The target is a DUF7673 domain-containing protein from Hyphomicrobiales.

Target sequence: MSAALFPSGVEAYGALARLLDVAITDTGQGRRCANFVLAWWNAGQNGGFDLSDLWNVDDRLTSDMTTVFAYVARTPGGTYPVDYRDEIERVIALHRPAAEAA

Starting nanobody, numbered sequentially along the chain: QVQLVESGGGLVQAGGSLRLSCVVSGSVSRVVAMGWYRQAPGKQRELVAAILPRDILEYVDSVKGRFTISKDNAKKTVYLQMNSLKPEDTADYFCNLEQMNGSYQSVWGQGTQVTVSS

Co-folded model of the target and the binder:
């Protein structure tokens, strides 16, 4: 799909849901999807996203990350995925045990 | 499982109106989007209108001011009111539901045809 298209909120919500599906798994791809989502959620508490992780996930996940990134970048005033808070808290519990201890 | 059944399509003259209905049956989990898509022959399916969480509404630019998406939770039905129809609105219209039921699930109806004559 052309990079000139702006993702809709529907496209971003679906892409985020698919990323969260993977992020709740205890796998390498799960960790990389978690890194992406949590950098958006709260990089100060959970760390940033290393762009080299894009090379180490399936193409479908890279596409979903791209969709979310474009949506966030183009949303005036900014946005956070508050509707997925429960899923995100589970991701933190799985991939950021040090964040809980701090 | 969840099933979606669309109705309300038909042939209408330009400038006319139609109301599409999408009845949702089965056990619905946490809905993250409900909406209408359309597909004209030889083209990719495109979003027309959606209801996001907290009842945020989203429309493709070409239908803003003409189409209205709404829902009736008691009837488990999503509507698309289409006013001021144009020949370029001619397409097969599909209802879609996206939900988190332990995992992400996207469910589609079979579609209803809308034909707008000039």
């Amino acid at each position: 799909m052309s990079a000139a298209l702006f993702p809709s909120g529907v496209e971003a919500y679906g892409a985020l849901a698919r990323l969260l599906d993977v992020a709740i798994t205890d796998t390498g791809q799960g960790r990389r999807c978690a890194n992406f989502v949590l950098a958006w959620w709260n990089a100060g508490q959970n760390g940033g996203f290393d762009l080299s992780d894009l090379w180490n996930v399936d193409d479908r996940l890279t596409s979903d990350m791209t969709t979310v990134f474009a949506y966030v970048a183009r949303t005036p005033g900014g946005t956070y995925p508050v509707d997925y808070r429960d899923e995100i808290e589970r991701v933190i519990a799985l991939h950021r045990p040090a964040a809980e201890a701090a | 499982q969840v099933q979606l059944v669309e109705s309300g399509g038909g042939l209408v003259q330009a400038g006319g109106s139609l109301r599409l209905s999408c009845v949702v049956s089965g056990s619905v989990s946490r809905v993250v989007a409900m909406g209408w898509y359309r597909q004209a022959p030889g083209k990719q399916r495109e979003l027309v209108a959606a209801i996001l969480p907290r009842d945020i509404l989203e429309y493709v630019d070409s239908v803003k001011g003409r189409f209205t998406i709404s829902k009736d939770n008691a009837k488990k039905t999503v509507y698309l009111q289409m006013n001021s129809l144009k020949p370029e609105d001619t397409a097969d219209y599909f209802c879609n539901l996206e939900q988190m039921n332990g995992s992400y699930q996207s469910v589609w109806g079979q579609g209803t045809q809308v034909t707008v004559s000039s």

All structures and binding outcomes described here are computed predictions, not measurements.

The first candidate is M100->Q in CDR3 of the binder, where the methionine rests against target residues A17 and E87. The predicted verdict is an impaired binder, and the starting design remains the current lead. Q100 keeps contact with A17 and hydrogen bonds to its backbone and to target D21, but no longer reaches E87. Neighbouring contacts shift, and binder L52 leaves target Y13. The new hydrogen bonds probably do not repay the cost of removing water from an amide at a site that suits methionine.

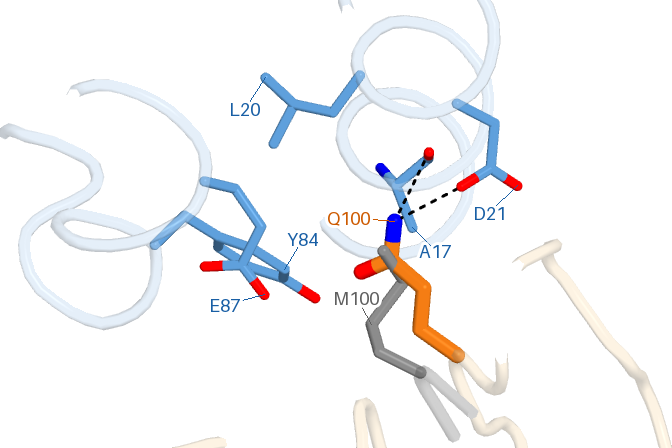
M100->Q near target A17, L20, D21, Y84 and E87, with the old side chain in gray, the new one in orange and target residues in blue. Throughout, dashed lines are the polar contacts of just the one model drawn; some don't hold up in repeat predictions, and the text doesn't count them.

R30->N replaces a CDR1 arginine that forms a salt bridge with target E87 and a hydrogen bond to the backbone of target D83. It is modelled as an improvement on the current lead and is carried forward. N30 exchanges both interactions for a hydrogen bond to E87, while binder V32 gains contact with target Y13 and A17. Removing the bulky guanidinium group may let CDR1 settle closer to the target helix.

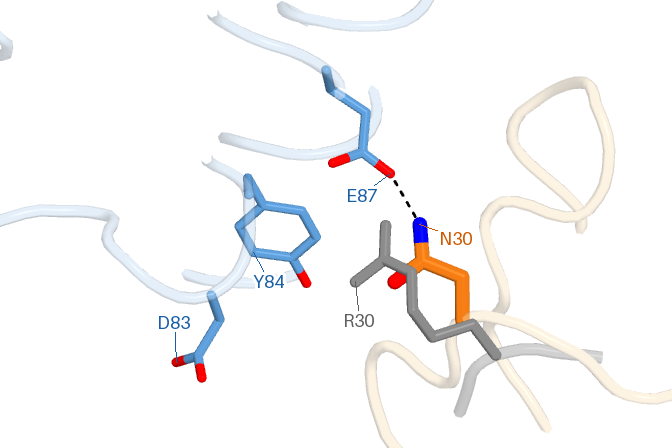
R30->N beside target D83, Y84 and E87.

I56->R alters a CDR2 residue that has no lasting contact with the target. The variant shows greatly reduced predicted binding and is set aside. It cannot be placed reliably on the target, so there are no contacts to explain the loss in this background.

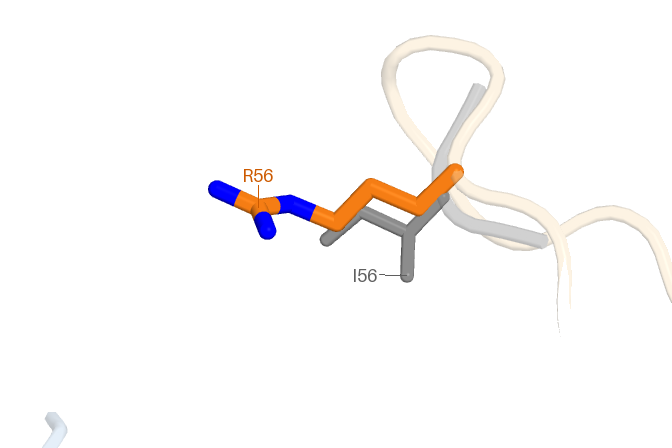
I56->R laid onto the earlier design's pose, with no target residue close enough to draw.

The next candidate is A33->G/I56->R/E98->K. In CDR1, A33 grazes target V10; in CDR2, I56 has no steady partner; and in CDR3, E98 lightly touches target V10, G14 and R18. In silico, the combination should raise affinity, and all three replacements enter the current lead. R56 forms a salt bridge with target D83, while G33 and K98 make only marginal contact. Binder A50 gains packing against target V10, as does binder Y104 against target G14, although some contacts with target Y13 and A17 are lost. No single replacement can take the credit, but the contrast with I56->R alone suggests that the arginine depends on one or both of its companions.

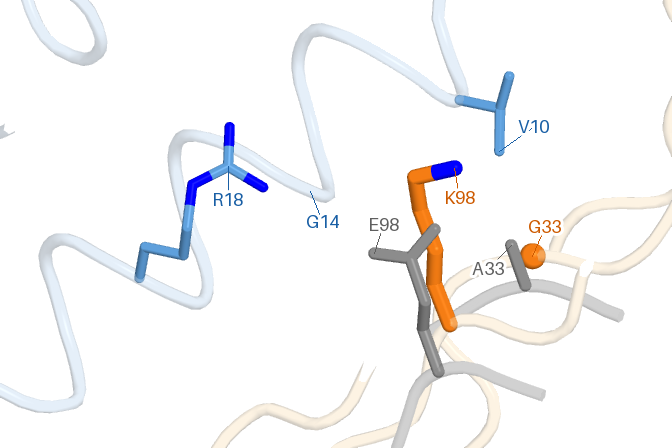
E98->K and A33->G with target V10, G14 and R18.

N30->D puts an acid in place of the CDR1 asparagine, which in the current lead only brushes target E87. The computed verdict is a severely impaired binder, and N30 stays. D30 holds no stable contact, although binder P53 and R56 pick up interactions with target Y13. Because aspartate and asparagine are nearly the same size, the likely cause is repulsion from the target's acidic D83 and E87.

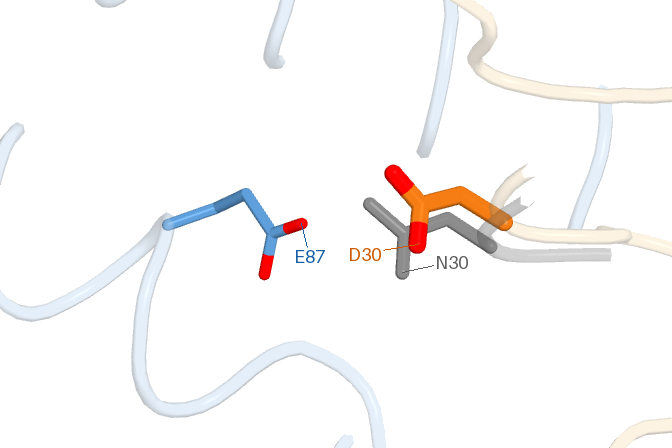
N30->D next to target E87.

Y104->L replaces a CDR3 tyrosine that lies across target G14, A17 and R18, hydrogen bonds to R18, and uses its backbone to bond with target D21. The prediction is a large regression from the current lead, which is kept. No dependable binding arrangement emerges. Leucine is hydrophobic, but it probably cannot substitute for a flat, hydroxyl-bearing ring over the helix surface left open by the small G14 and A17.

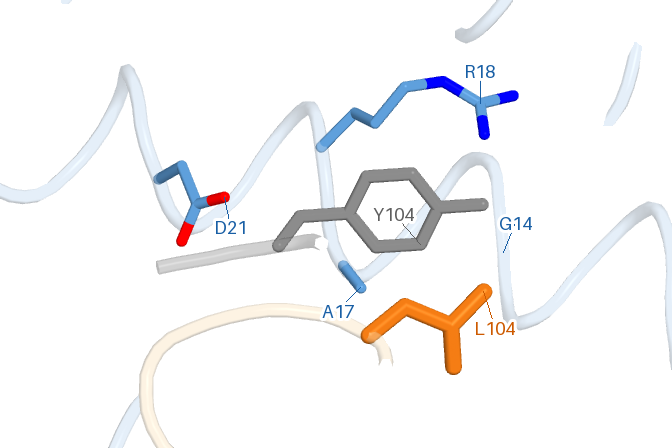
Y104->L with target G14, A17, R18 and D21.

S103->A removes the hydroxyl from the adjacent CDR3 residue, which only skims target D21. The variant shows essentially unchanged binding in the model and is not adopted. A103 touches D21 just as lightly, suggesting that the hydroxyl contributes little.

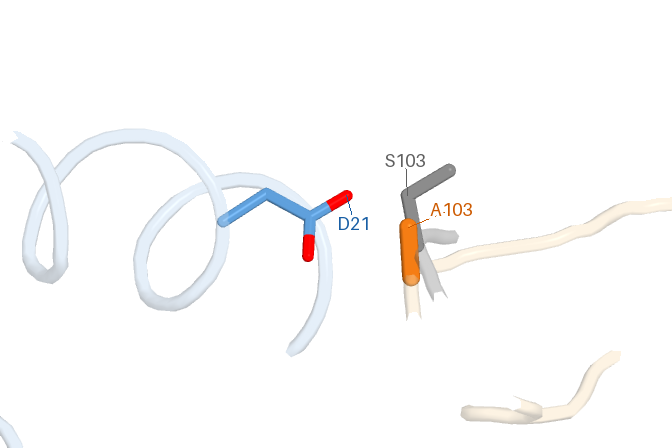
S103->A beside target D21.

G33->A/R56->A/S103->G changes one residue in each CDR. Binder G33 and S103 lightly touch target V10 and D21 respectively, and R56 pairs with target D83. In silico, these replacements should lower affinity, and none is retained. A33 now packs against V10, but binder A50 loses its contact there, and the salt bridge disappears. Binder Y104 gains packing on D21 while losing its backbone hydrogen bond to that residue and its contact with target G14. The missing charge, a more flexible CDR3 or crowding near V10 could each contribute.

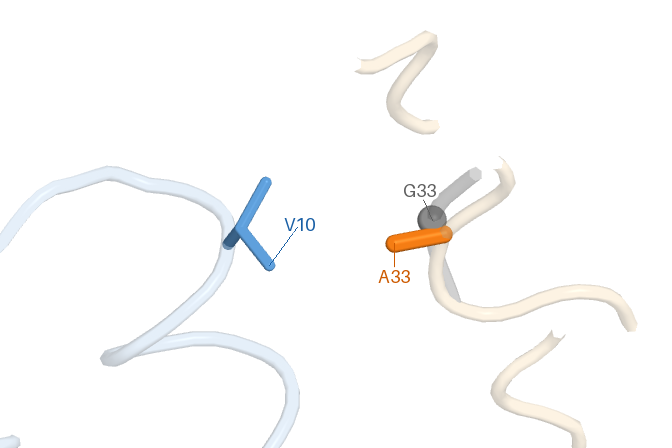
G33->A next to target V10.

M34->L is a conservative replacement at a CDR1 position with no persistent target contact. The predicted verdict is an equivalent binder, so the current lead keeps M34. L34 does not engage the target either. This position usually points into the nanobody core, where either hydrophobic side chain probably fits.

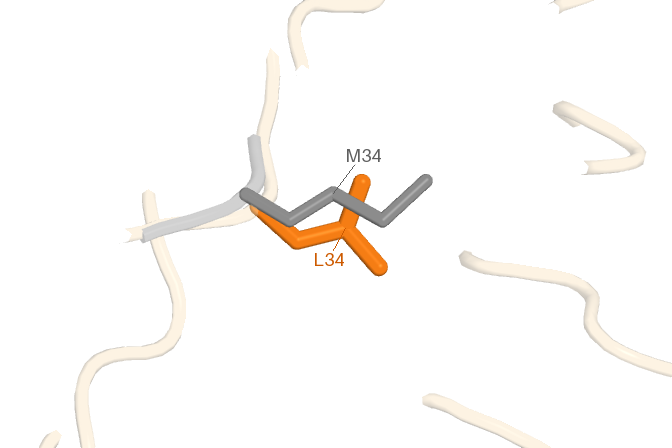
M34->L, with no target residue near enough to be shown.

Y104->S puts a small polar residue in place of the CDR3 ring that covers target G14, A17 and R18. It is computed to be a large regression from the current lead and is dropped. The model finds no convincing placement for the binder. Taken with the leucine variant, this suggests that neither a hydroxyl nor aliphatic bulk alone reproduces what tyrosine offers the helix.

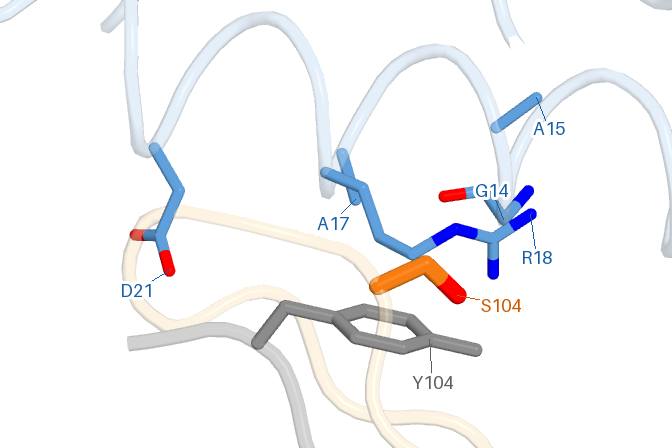
Y104->S laid onto the earlier design's pose, with target G14, A15, A17, R18 and D21.

In G33->A/M100->F/Y104->F, the outgoing glycine grazes target V10, the methionine contacts target A17, and the tyrosine spans target G14, A17 and R18 with hydrogen bonds to R18 and D21. The variant shows much weaker predicted binding, and the current lead stands. F100 spreads over target A17, L20, Y84 and E87, while A33 has no steady contact. F104 keeps the backbone bond to D21 but loses the bond to R18 and the contact with G14. Binder A50 also leaves V10, and the salt bridge from binder R56 to target D83 breaks. The lost hydroxyl or displacement by the rigid F100 may be responsible, though the replacements cannot be separated. Broader contact at one position does not ensure a better interface overall.

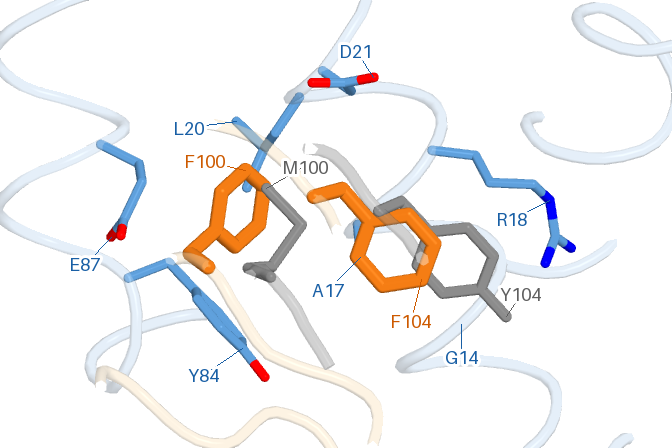
Y104->F and M100->F among target G14, A17, R18, L20, D21, Y84 and E87.

K98->A truncates a CDR3 lysine that makes only glancing contact with target V10 and G14. In silico, it should lower affinity sharply, so K98 is kept. A98 has no steady partner, and the losses extend across the interface: binder A50 leaves V10, Y104 leaves G14, and R56 exchanges its salt bridge with target D83 for a hydrogen bond to target Y13. The lysine's own contacts do not explain so large an effect. Its length or charge may help to set how the binder sits on the helix.

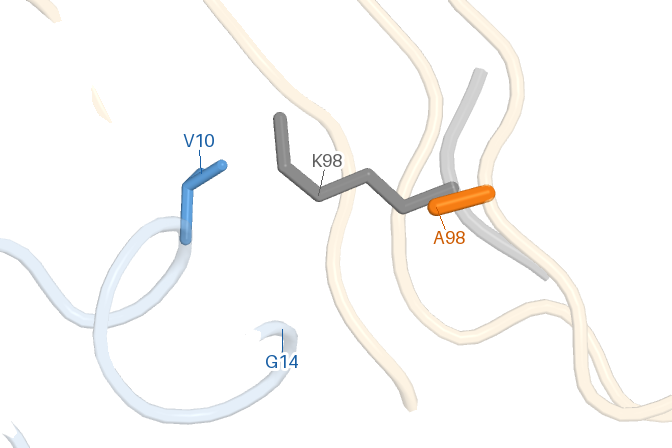
K98->A with target V10 and G14.

N30->K lengthens the CDR1 residue that sits at the edge of contact with target E87 and gives it a positive charge. The modelled verdict is an improved binder, which becomes the current lead. K30 forms a salt bridge with E87, hydrogen bonds to the backbone of target D83, and lies against target Y84 and E87. Binder M100 also gains contact with Y84 and E87, while R56 moves from D83 to a hydrogen bond with target Y71. Charge alone is an incomplete explanation, since asparagine outperforms arginine in the starting background. The slimmer lysine may reach the acidic patch with less disturbance, or the intervening replacements may have changed what fits.

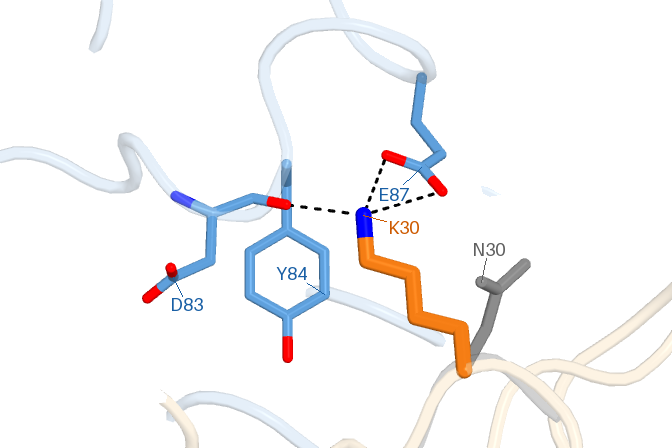
N30->K beside target D83, Y84 and E87.

L52->K introduces a charge at a CDR2 leucine that sits against target G9 and V10. The prediction is a steep regression from the current lead, and L52 stays. The variant has no well-defined position on the target. A plausible reason is that this nonpolar contact at the start of the helix offers nothing to compensate a partly buried positive charge.

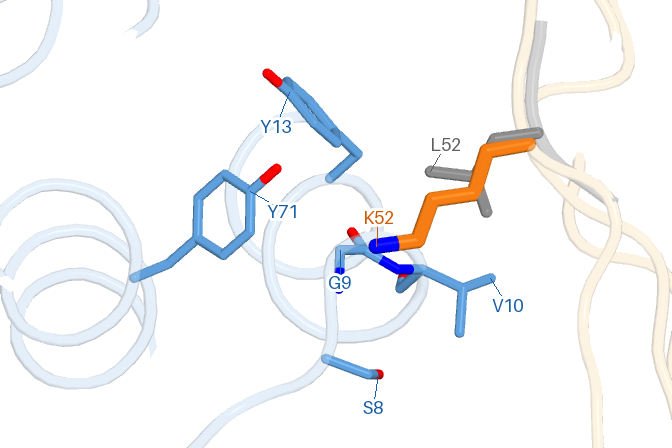
L52->K laid onto the earlier design's pose, with target S8, G9, V10, Y13 and Y71.

L52->Q/P53->V/R56->I lies entirely within CDR2, where L52 contacts target G9 and V10, P53 rests on target D83, and R56 hydrogen bonds to target Y71. The variant shows strongly reduced computed binding and is not carried forward. Q52 and V53 keep the partners of the residues they replace, whereas I56 loses the bond to Y71. That loss, a polar amide against V10, or a loop freed from the restraint of proline might each matter, and this candidate does not distinguish among them.

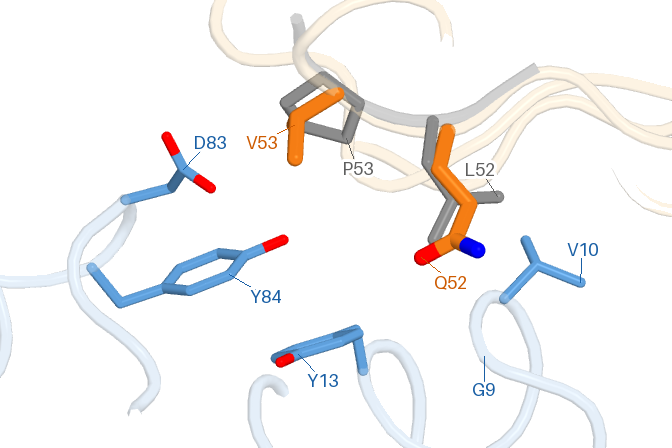
L52->Q and P53->V with target G9, V10, Y13, D83 and Y84.

V32->W/L52->I/E58->D changes side-chain size or shape in CDR1 and CDR2. Binder V32 touches target Y13 and Y84, and L52 touches target G9 and V10. Binder E58 lies against target S8 and G9 and hydrogen bonds to the backbone of G9 and V10. In silico, the combination should lower affinity greatly, and the current lead is unchanged. No trustworthy complex is obtained, so the cause is uncertain. Tryptophan may be too large for the space by the tyrosines, isoleucine branches differently from leucine, and aspartate may be too short to reach the backbone.

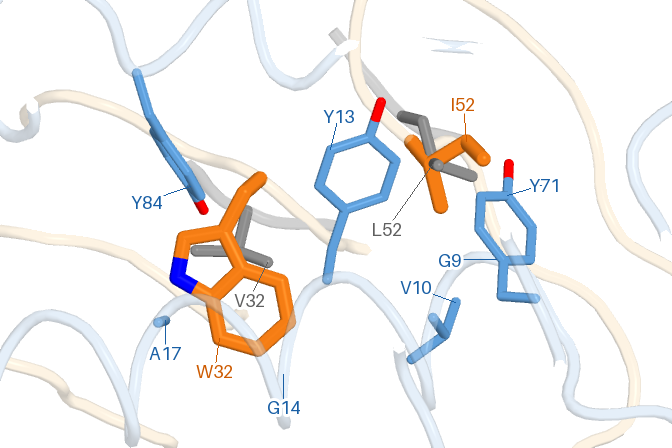
V32->W and L52->I among target G9, V10, Y13, G14, A17, Y71 and Y84.

G33->R/R56->H/S103->N replaces the CDR1 glycine near target V10, the CDR2 arginine bonded to target Y71, and the CDR3 serine that brushes target D21. The predicted verdict is a severely impaired binder, which is set aside. Its placement is too uncertain to assign contacts. An arginine crowded against the nonpolar V10 is a reasonable suspect, but the other replacements cannot be excluded.

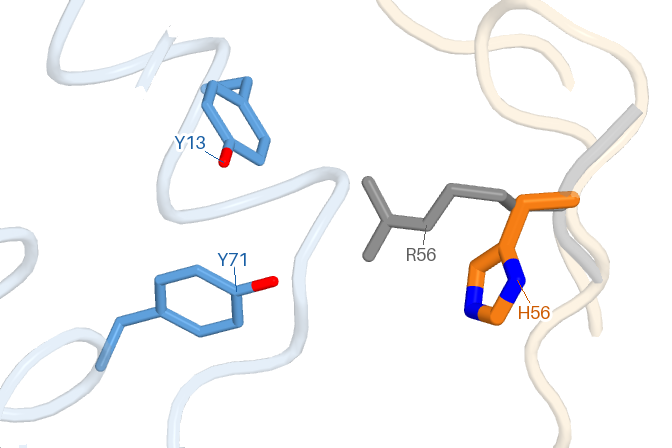
R56->H laid onto the earlier design's pose, with target Y13 and Y71.

The best design overall is R30->K/A33->G/I56->R/E98->K relative to the starting nanobody. It is predicted to bind far better than the start, and its interface is modelled with confidence.

Final sequence: QVQLVESGGGLVQAGGSLRLSCVVSGSVSKVVGMGWYRQAPGKQRELVAAILPRDRLEYVDSVKGRFTISKDNAKKTVYLQMNSLKPEDTADYFCNLKQMNGSYQSVWGQGTQVTVSS

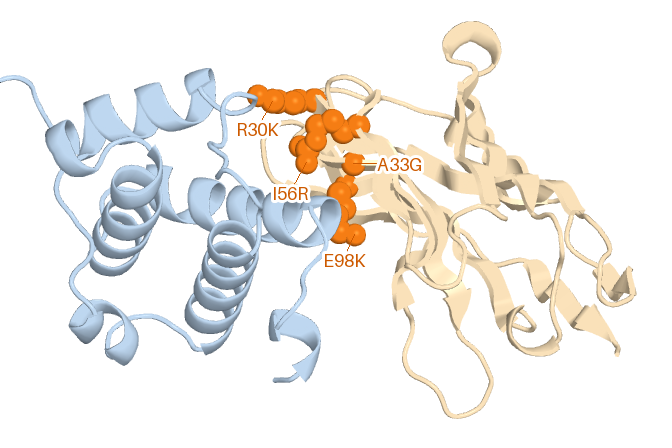
The whole final complex, with the target in pale blue, the binder in pale orange and the side chains that differ from the start as orange spheres.

The predictions favor a binder that covers the target helix from G9 to D21 with closely fitting, largely nonpolar groups. Binder framework residue L47 joins A50 and L52 around target V10, and binder E58 bonds to the backbone at the start of the helix. A compact V32 meets target Y13 and Y84, and a flexible M100 spans target A17, Y84 and E87. At binder position 104, tyrosine is preferred, with its ring over target G14 and A17 and a hydrogen bond to target R18.

Around this core, the predictions favor basic binder residues: K30 pairs with target E87, R54 pairs with target D83, and R56 reaches target Y71. R56 is favored only in the company of G33 and K98, and K98 appears important despite its light contact. Binder positions 34 and 103 tolerate the mild replacements tried. The changes to avoid are an acid at position 30, lysine at 52, truncation at 98, glutamine at 100 and loss of the ring at 104. Added bulk at 32, 33 or 100 also looks unfavorable, although that evidence comes only from combined replacements.